# Side-chain replacements in a minibinder against a Selenomonas HTH protein

The target is a helix-turn-helix (HTH) domain-containing protein from Selenomonas, or possibly one domain of it.

Target sequence: MAQSERREAILQALYMRRHDTMGNLAHEFSVSRQTILSDINVLSLDHPEIEIRSGRWGGGVYIKNGFRSDRKYLKPDEKELLVSLRKQLDENQKVIMDGLLKRLAI

Its site includes a helical surface bearing Leu81, Leu82, Leu85, Ile96, Met97, Leu100 and Leu104, bordered by Asp77, Glu78, Arg103 and a loop around Arg71. The binder has 73 residues, with an acidic stretch, including helix 2, between helices 1 and 3.

Starting binder: SRRALLRRLIRYFEYRIRRLERRLAAADDDDDDDDDDDDEEEEEEEEESDDDVRRDIEALRIVYNVVLAALAS

Predicted complex (target, then binder):
């Protein structure tokens, strides 16, 4: 599995689970814990919502939800997805989505 | 990975809505978690009207439901 494909799968798993351990991820993807740590460090460059914590019971990798660096704005790929969904909306919903996108995409 | 993006959007909207709902409830209940608030970017937001907050929640819920429907399909 290519590194980029593995990293995307890790990100998807973290979003689905909200928290996981390095050991569990390493086992699931059949790689070392060091490989998982390297992948998460790379992901963290583009995903400030990822947080690594040490410790056995409270440790692992977390997805932060509106934390210190409060994410007010959508990422470009998220904006594009919402725009594609806009086509399915009725007129009232389109107005509401457009207003929200203006506030969150800048 | 379209599904991953949809899930990220769902979580983003859930937490934004929850935070705004807590802000409305805190004006009533005063449930401060503690005093580790050292971050002071908040002085202007305390003056936001409840109507502005409700408007934001309504908009977020509408888009959140659209994203939920897209994930379920």
């Amino acid at each position: 599995m290519a590194q980029s494909e593995r990293r995307e799968a890790i990100l998807q798993a973290l979003y689905m689970r909200r928290h996981d351990t390095m050991g569990n991820l390493a086992h699931e993807f059949s790689v070392s814990r060091q490989t998982i740590l390297s992948d998460i460090n790379v992901l963290s460059l583009d995903h400030p919502e990822i947080e690594i914590r040490s410790g056995r019971w409270g440790g692992g990798v977390y997805i932060k939800n509106g934390f210190r660096s409060d994410r007010k704005y959508l990422k470009p790929d998220e904006k594009e997805l919402l725009v594609s969904l806009r086509k399915q909306l009725d007129e009232n919903q389109k107005v509401i989505m457009d207003g929200l996108l203006k506030r969150l995409a800048i | 990975s379209r599904r991953a993006l949809l899930r990220r959007l769902i979580r983003y909207f859930e937490y934004r809505i929850r935070r705004l709902e807590r802000r409305l409830a805190a004006a009533d209940d005063d449930d401060d978690d503690d005093d580790d608030d050292d971050d002071e970017e908040e002085e202007e937001e305390e003056e936001e009207s409840d109507d502005d907050v409700r408007r934001d929640i309504e908009a977020l819920r509408i888009v959140y439901n659209v994203v939920l429907a897209a994930l379920a399909s």

All structures and outcomes here come from a prediction model, with no binding measured. Each variant is compared with the parent sequence, the best design up to that point, which changes only where stated.

## R2A + L6W + V66I

Q: What happens when helix 1 loses an arginine and two hydrophobic residues grow?

A: The combination is predicted to be tolerated, with no clear gain. Binder Trp6 and Ile66 add contacts with target Leu85 and Gln93, respectively. However, the pose shifts, Ala2 loses arginine's contact with target Leu81, and binder Ala70 leaves target Leu85. These changes may cancel.

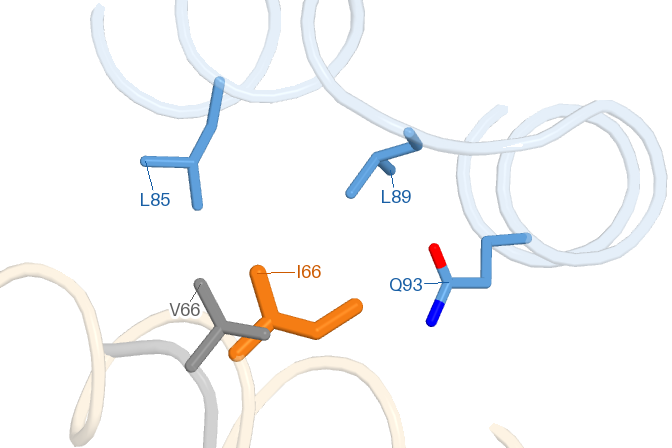
V66I near target Leu85, Leu89 and Gln93, with the old binder overlaid on the new pose (old side chain gray, new orange, target blue). Only one of the repeated predictions is pictured each time, with dashes for its possible hydrogen bonds; the text goes by what most predictions agree on, which may be fewer bonds.

## R7H + L9Q + R11K + D56S

Q: How does the binder fare with these polar replacements?

A: Computed binding goes down, and no reliable pose emerges. In the parent sequence, Leu9 rests against target Glu78, Leu81 and Leu82, and Asp56 pairs with target Arg103. Glutamine probably suits the leucine patch poorly, and serine lacks the charge for a salt bridge.

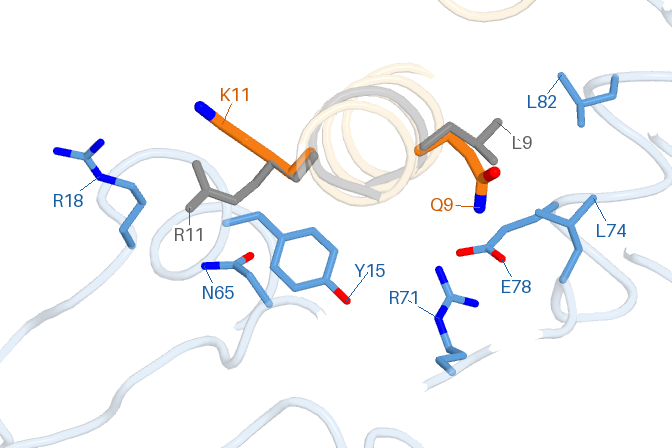
L9Q and R11K overlaid on the parent pose, near target Tyr15, Glu78 and Leu82.

## L6I + Y12L + F13N

Q: What follows when helix 1 gives up two aromatic rings and Leu6 becomes isoleucine?

A: A loss is predicted, with the binder's placement uncertain. Binder Tyr12 normally hydrogen-bonds to the backbone of target Arg71 and Lys72, which leucine's side chain cannot do. Asparagine is also a small, polar substitute for Phe13 against target Leu100. Either could contribute.

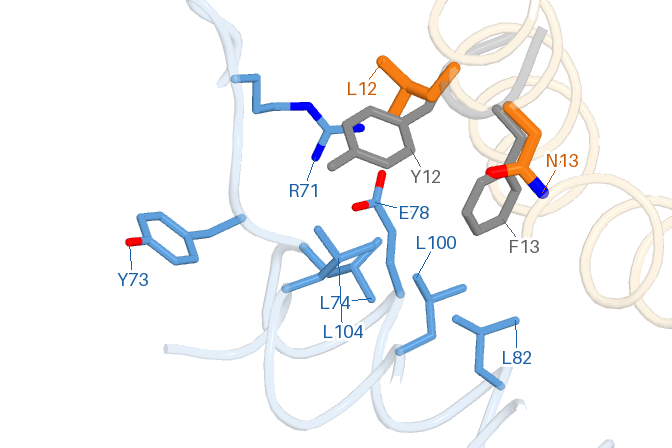
Y12L and F13N overlaid on the parent pose, near target Arg71, Leu74 and Leu100.

## L6I + L9I + R11L + F13P

Q: How does helix 1 respond to these nonpolar replacements?

A: They are predicted to be damaging and yield no dependable pose. Binder Leu6, Leu9 and Phe13 all meet target leucines in the parent sequence. Proline lacks the backbone NH a helix needs, and beta-branched isoleucine favors helices less than leucine, so helix distortion is plausible.

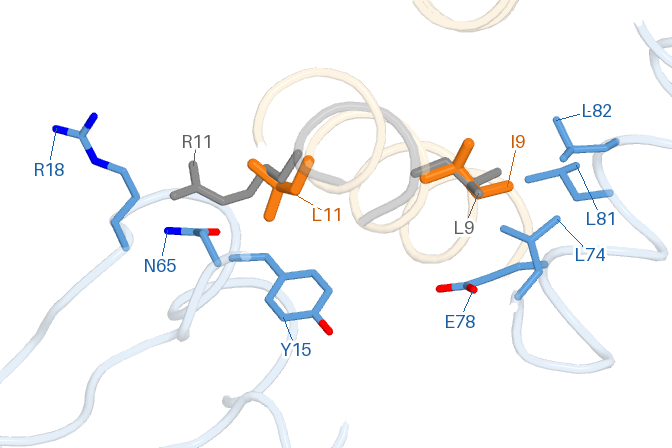
L9I and R11L overlaid on the parent pose, near target Tyr15, Leu81 and Leu82.

## D56F

Q: What is the effect of exchanging an acid in helix 3 for a ring?

A: The replacement is expected to enhance affinity. Binder Asp56 forms a salt bridge with target Arg103, whereas Phe56 lies against both Arg103 and Leu100. The pose shifts, and binder Arg11 reaches target Leu11. Covering nonpolar surface seems worth more here than an ion pair. This variant becomes the parent sequence.

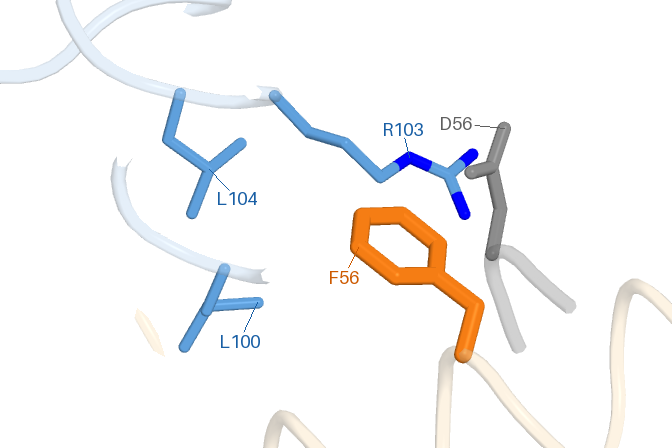
D56F beside target Leu100, Arg103 and Leu104.

## D37E + D38N + E58H + I62M

Q: What comes of altering two loop and two helix 3 residues together?

A: Computed binding goes up. Binder Ile62 touches only target Ile96, while the longer, flexible Met62 also reaches Gln93 and Met97. Binder His58 grazes Ile96, and the loop residues make no lasting contact. Wider coverage may help, though no replacement is isolated. All four carry forward.

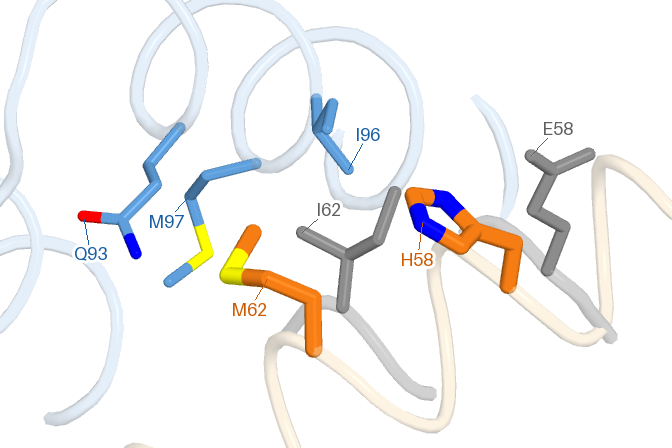
I62M and E58H near target Gln93, Ile96 and Met97.

## V53K + Y64R + L68I

Q: What do these helix 3 replacements, two of them basic, do?

A: Predicted binding is essentially unchanged. None of these positions holds a stable target contact before or after, which probably explains the tolerance.

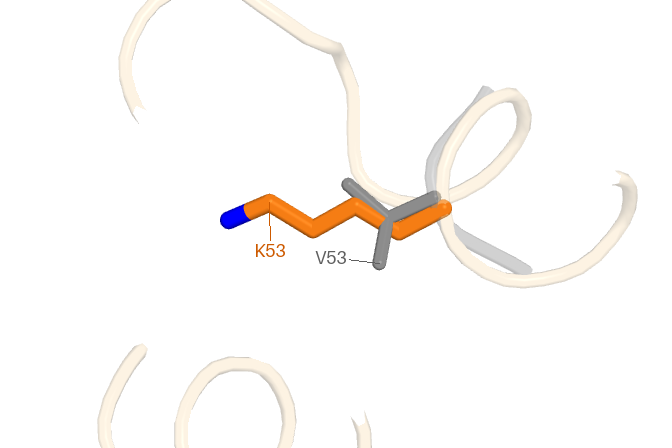
V53K, with the old binder overlaid on the new pose and no target residue nearby.

## L5F + Y12D + L60R + M62Q

Q: What results from a larger residue 5 and three polar replacements?

A: The predicted loss is large, and the binder docks differently. Binder Asp12 only brushes target Leu100, abandoning tyrosine's hold on the loop. Arg60 moves from target Leu100 to Ile96, Gln62 retains only target Gln93, and Phe5 slides toward target Leu74 and Leu82. Charged groups probably suit this largely nonpolar face poorly.

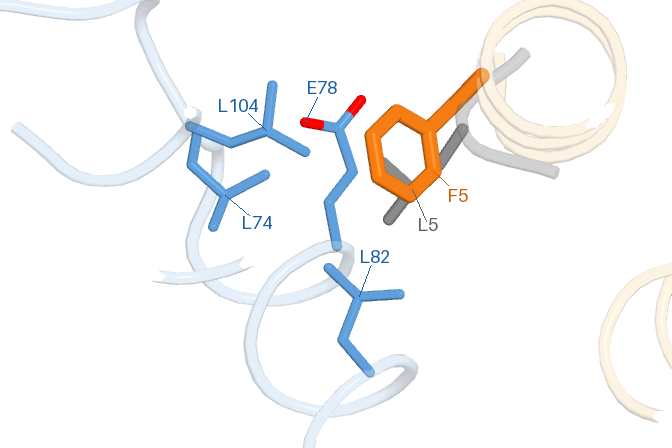
L5F near target Leu74, Glu78, Leu82 and Leu104, with the old binder overlaid on the new pose.

## R8I + Y15T + E40L

Q: How does the design fare with two shorter helix 1 residues and a leucine in helix 2?

A: Computed binding falls sharply, in a different pose. Binder Ile8 loses arginine's salt bridges to target Asp77 and Glu78, and Thr15 loses tyrosine's contacts with target Ser69 and Asp70. A new backbone hydrogen bond from Leu40 to target Ser54 apparently cannot compensate.

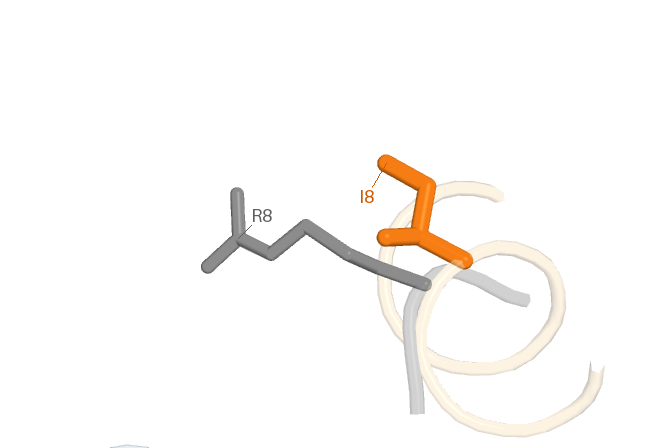
R8I, with the old binder overlaid on the new pose and no target residue nearby.

## L9H + Y15F + E48M + F56E

Q: What happens when these replacements rearrange the polar groups?

A: They are expected to reduce affinity. Binder His9 keeps leucine's neighbors and hydrogen-bonds to the backbone of target Glu78, while Phe15 moves from the target loop to target Tyr15. Glu56 takes over the salt bridge to target Arg103 that Met48 loses, but no longer covers target Leu100. Extra polar bonds may not repay the lost nonpolar surface.

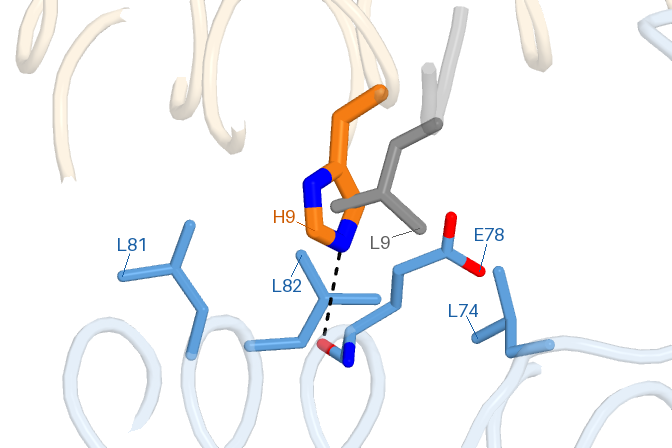
L9H near target Leu74, Glu78, Leu81 and Leu82.

## E41L + E48L + V63T

Q: What follows when two glutamates become leucines and a valine becomes threonine?

A: The set is predicted to be advantageous. Binder Glu41 sits near the like-charged target Asp70, whereas Leu41 rests against target Lys72, and binder Asn38 now hydrogen-bonds to the Asp70 backbone. Leu48 gives up a salt bridge to target Arg103, and Thr63 keeps valine's contacts with target Leu82, Met97 and Leu100. Relieved repulsion is a plausible cause. This is the new parent sequence.

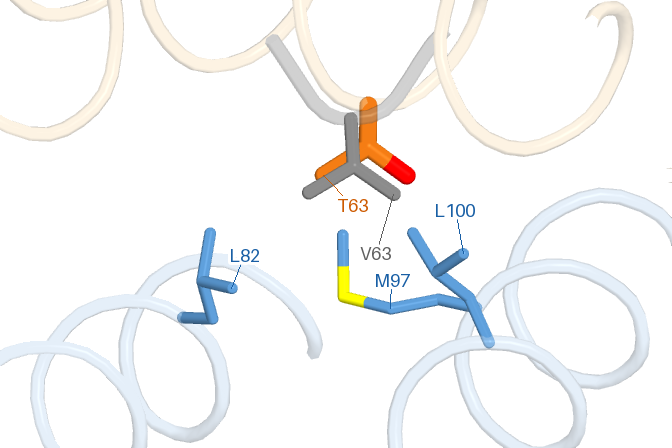
V63T against target Leu82, Met97 and Leu100.

## L5V + L9V + L48E

Q: What is the effect of shortening two leucines and restoring Glu48?

A: A steep loss is predicted, with another docking arrangement. Binder Val5 and Val9 both lose target Leu81, and Glu48 does not recover its salt bridge. Valine may be too short to seat helix 1 as leucine does.

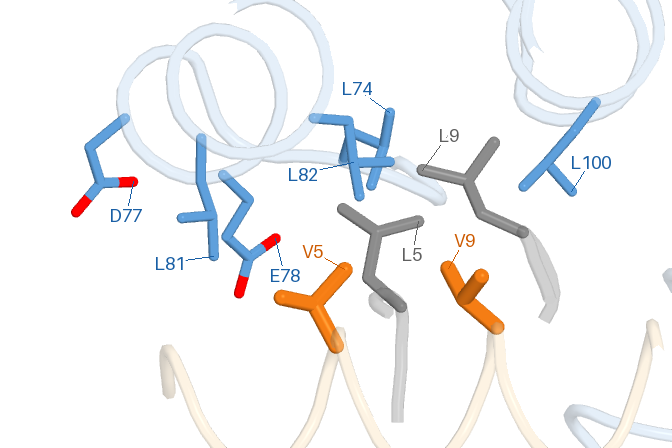
L5V and L9V near target Glu78, Leu81, Leu82 and Leu100.

## D50A

Q: What does alanine do near the start of helix 3?

A: Computed binding goes down. Neither side chain steadily touches the target, so direct contacts offer no explanation. Elsewhere, binder Asn38 and Glu40 lose the target loop, while Tyr12 gains contacts. Aspartate often stabilizes the start of a helix, so the effect may be structural.

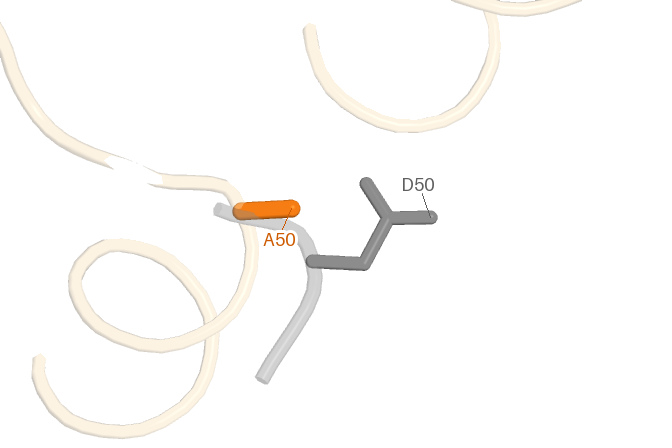
D50A, with no target residue nearby.

## Y12W + L41I + M62V

Q: How do a larger ring and two beta-branched residues perform?

A: They are predicted to be severely damaging. Binder Trp12 hydrogen-bonds to the backbone of target Arg71 instead of Lys72, and binder Arg16 also loses its bond to Lys72. Ile41 leaves that lysine too, while Val62 keeps only target Ile96. A weakened hold on the loop may be responsible.

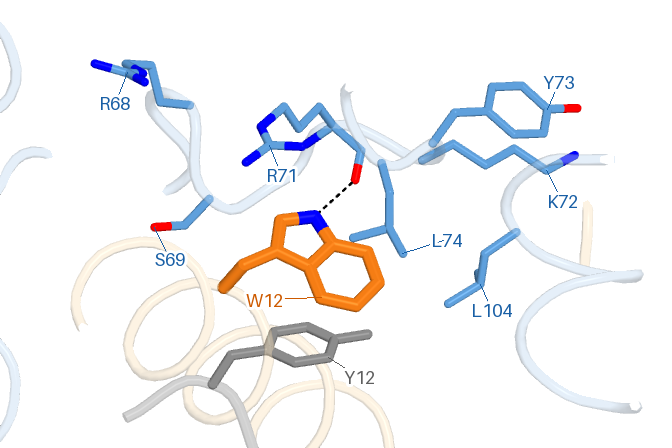
Y12W near target Arg71, Lys72, Leu74 and Leu104.

## L5A + R11F + R16K + F56D

Q: What results from three helix 1 replacements and a return to Asp56?

A: Affinity is expected to drop greatly. Binder Ala5 scarcely reaches leucine's former partners, Phe11 loses the salt bridge to target Glu8, and Lys16 loses the hydrogen bond to target Lys72. Asp56 pairs with target Arg103 but uncovers Leu100 and Leu104. The cost is probably shared.

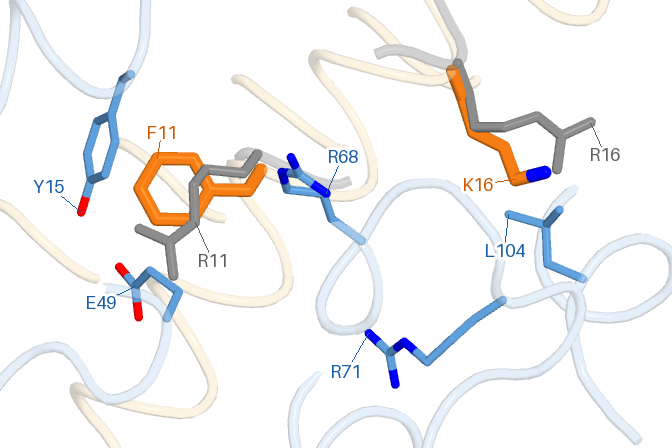
R11F and R16K near target Tyr15, Glu49 and Leu104, with the old binder overlaid on the new pose.

## L6R + R8Y + R16T + N38D

Q: What happens when helix 1 gains one arginine, loses two, and the loop regains an acid?

A: A major loss is predicted, without a trustworthy pose. Judging from the parent sequence, binder Arg6 would put charge beside target Leu81, and Asp38 would face the acidic target Asp70. Tyr8 cannot replace arginine's salt bridges, and Thr16 is probably too short to reach the target loop.

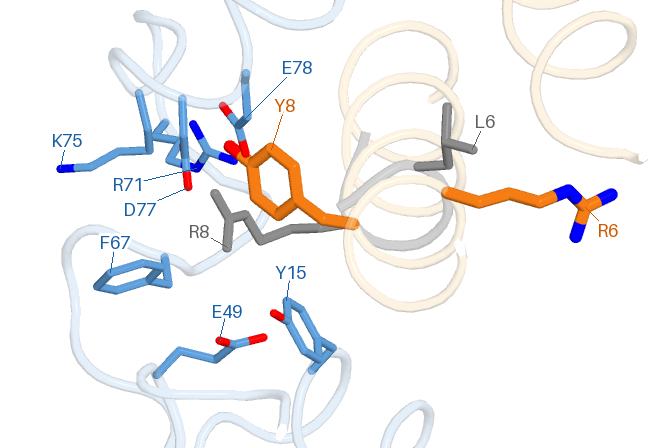
R8Y and L6R overlaid on the parent pose, near target Phe67, Asp77 and Glu78.

## R8M

Q: How does a long but neutral side chain do at position 8?

A: Computed binding plunges, and no pose is convincing. Binder Arg8 lies against target Tyr15 and Phe67 and forms salt bridges with Asp77 and Glu78. Methionine offers similar flexibility without charge, so this lone replacement suggests the ion pairs matter greatly, despite the nearby positive target Arg71.

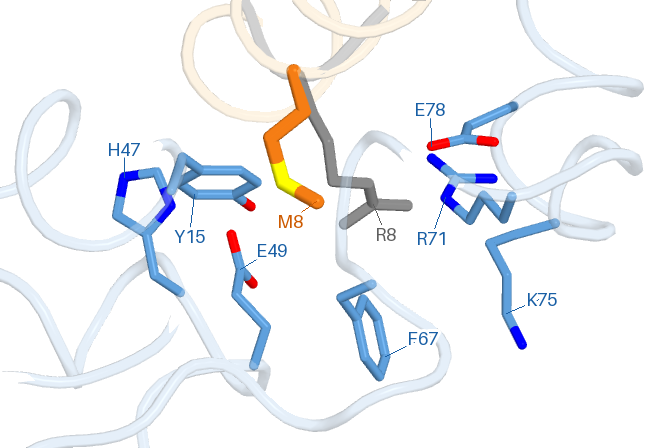
R8M overlaid on the parent pose, near target Tyr15, Phe67 and Glu78.

## D34E + M62V + S73A

Q: What comes of a longer loop acid, a smaller residue 62 and a terminal alanine?

A: The result is a predicted gain. Binder Glu34 grazes target Met16, Ala73 stays clear, and Val62 keeps only target Ile96. Meanwhile, binder Tyr12 regains target Lys72 and Leu104, and Leu41 adds target Asp70. The cause is unclear, but methionine's reach appears dispensable, and M62V alone is unlikely to explain the earlier loss with Y12W + L41I. This variant becomes the parent sequence.

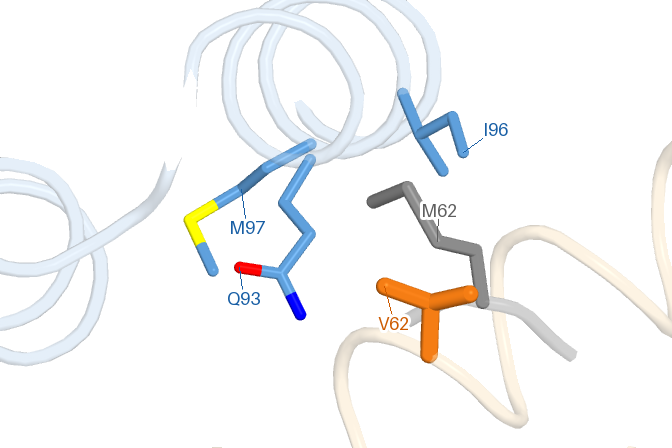
M62V near target Gln93, Ile96 and Met97.

## R8Y + R11N + N38R

Q: What follows when two arginines leave helix 1 and one enters the loop?

A: Predicted affinity falls heavily as the pose shifts. Binder Tyr8 hydrogen-bonds to target Arg71, but the salt bridges to Asp77 and Glu78 vanish. Asn11 loses the ion pair with target Glu8, and Arg38 loses the bond to target Asp70. This fits a need for positive charge at position 8.

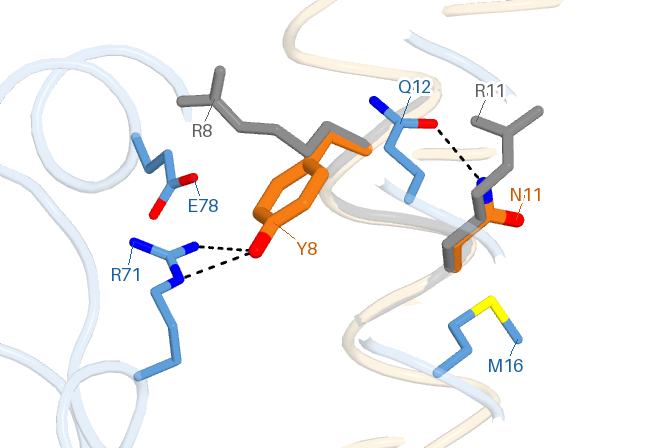
R8Y and R11N near target Gln12, Met16, Arg71 and Glu78, with the old binder overlaid on the new pose.

## What the target wants

The best design is the D34E + M62V + S73A variant, which inherits D37E + D38N + E41L + E48L + D56F + E58H + V63T. Its interface is confidently modelled, and its predicted binding is far better than the starting binder's.

Final binder: SRRALLRRLIRYFEYRIRRLERRLAAADDDDDDEDDENDELEEEEEELSDDDVRRFIHALRVTYNVVLAALAA

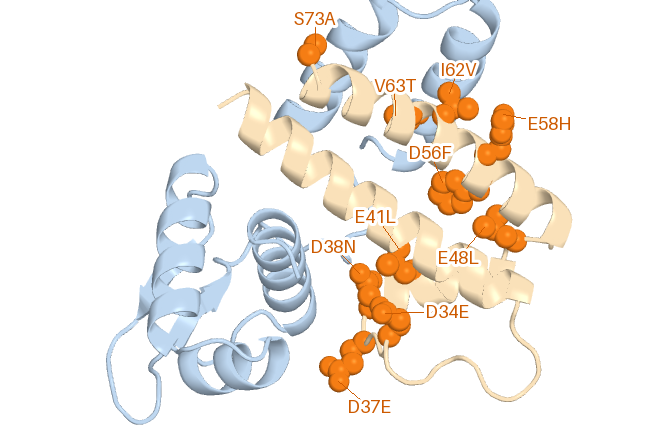
The final complex, with the target pale blue, the binder pale orange and side chains that differ from the start as orange spheres.

Single replacements give the clearest lessons: the predictions favor binder Arg8 against target Asp77 and Glu78, phenylalanine over aspartate at binder position 56 against target Leu100 and Arg103, and keeping binder Asp50.

Combined replacements suggest retaining binder Leu5, Leu9 and Phe13 on the target's leucine-rich face, Tyr12 and Arg16 bonded to its loop backbone, and Arg11 opposite its Glu8. Neutral residues at binder positions 38 and 41 appear to suit target Asp70. Helix 3 completes the nonpolar cover through positions 60, 62, 63 and 66, with some latitude at the last three.

The predictions disfavor removing the charge of Arg8, shortening the helix 1 leucines, or trading nonpolar packing for polar bonds.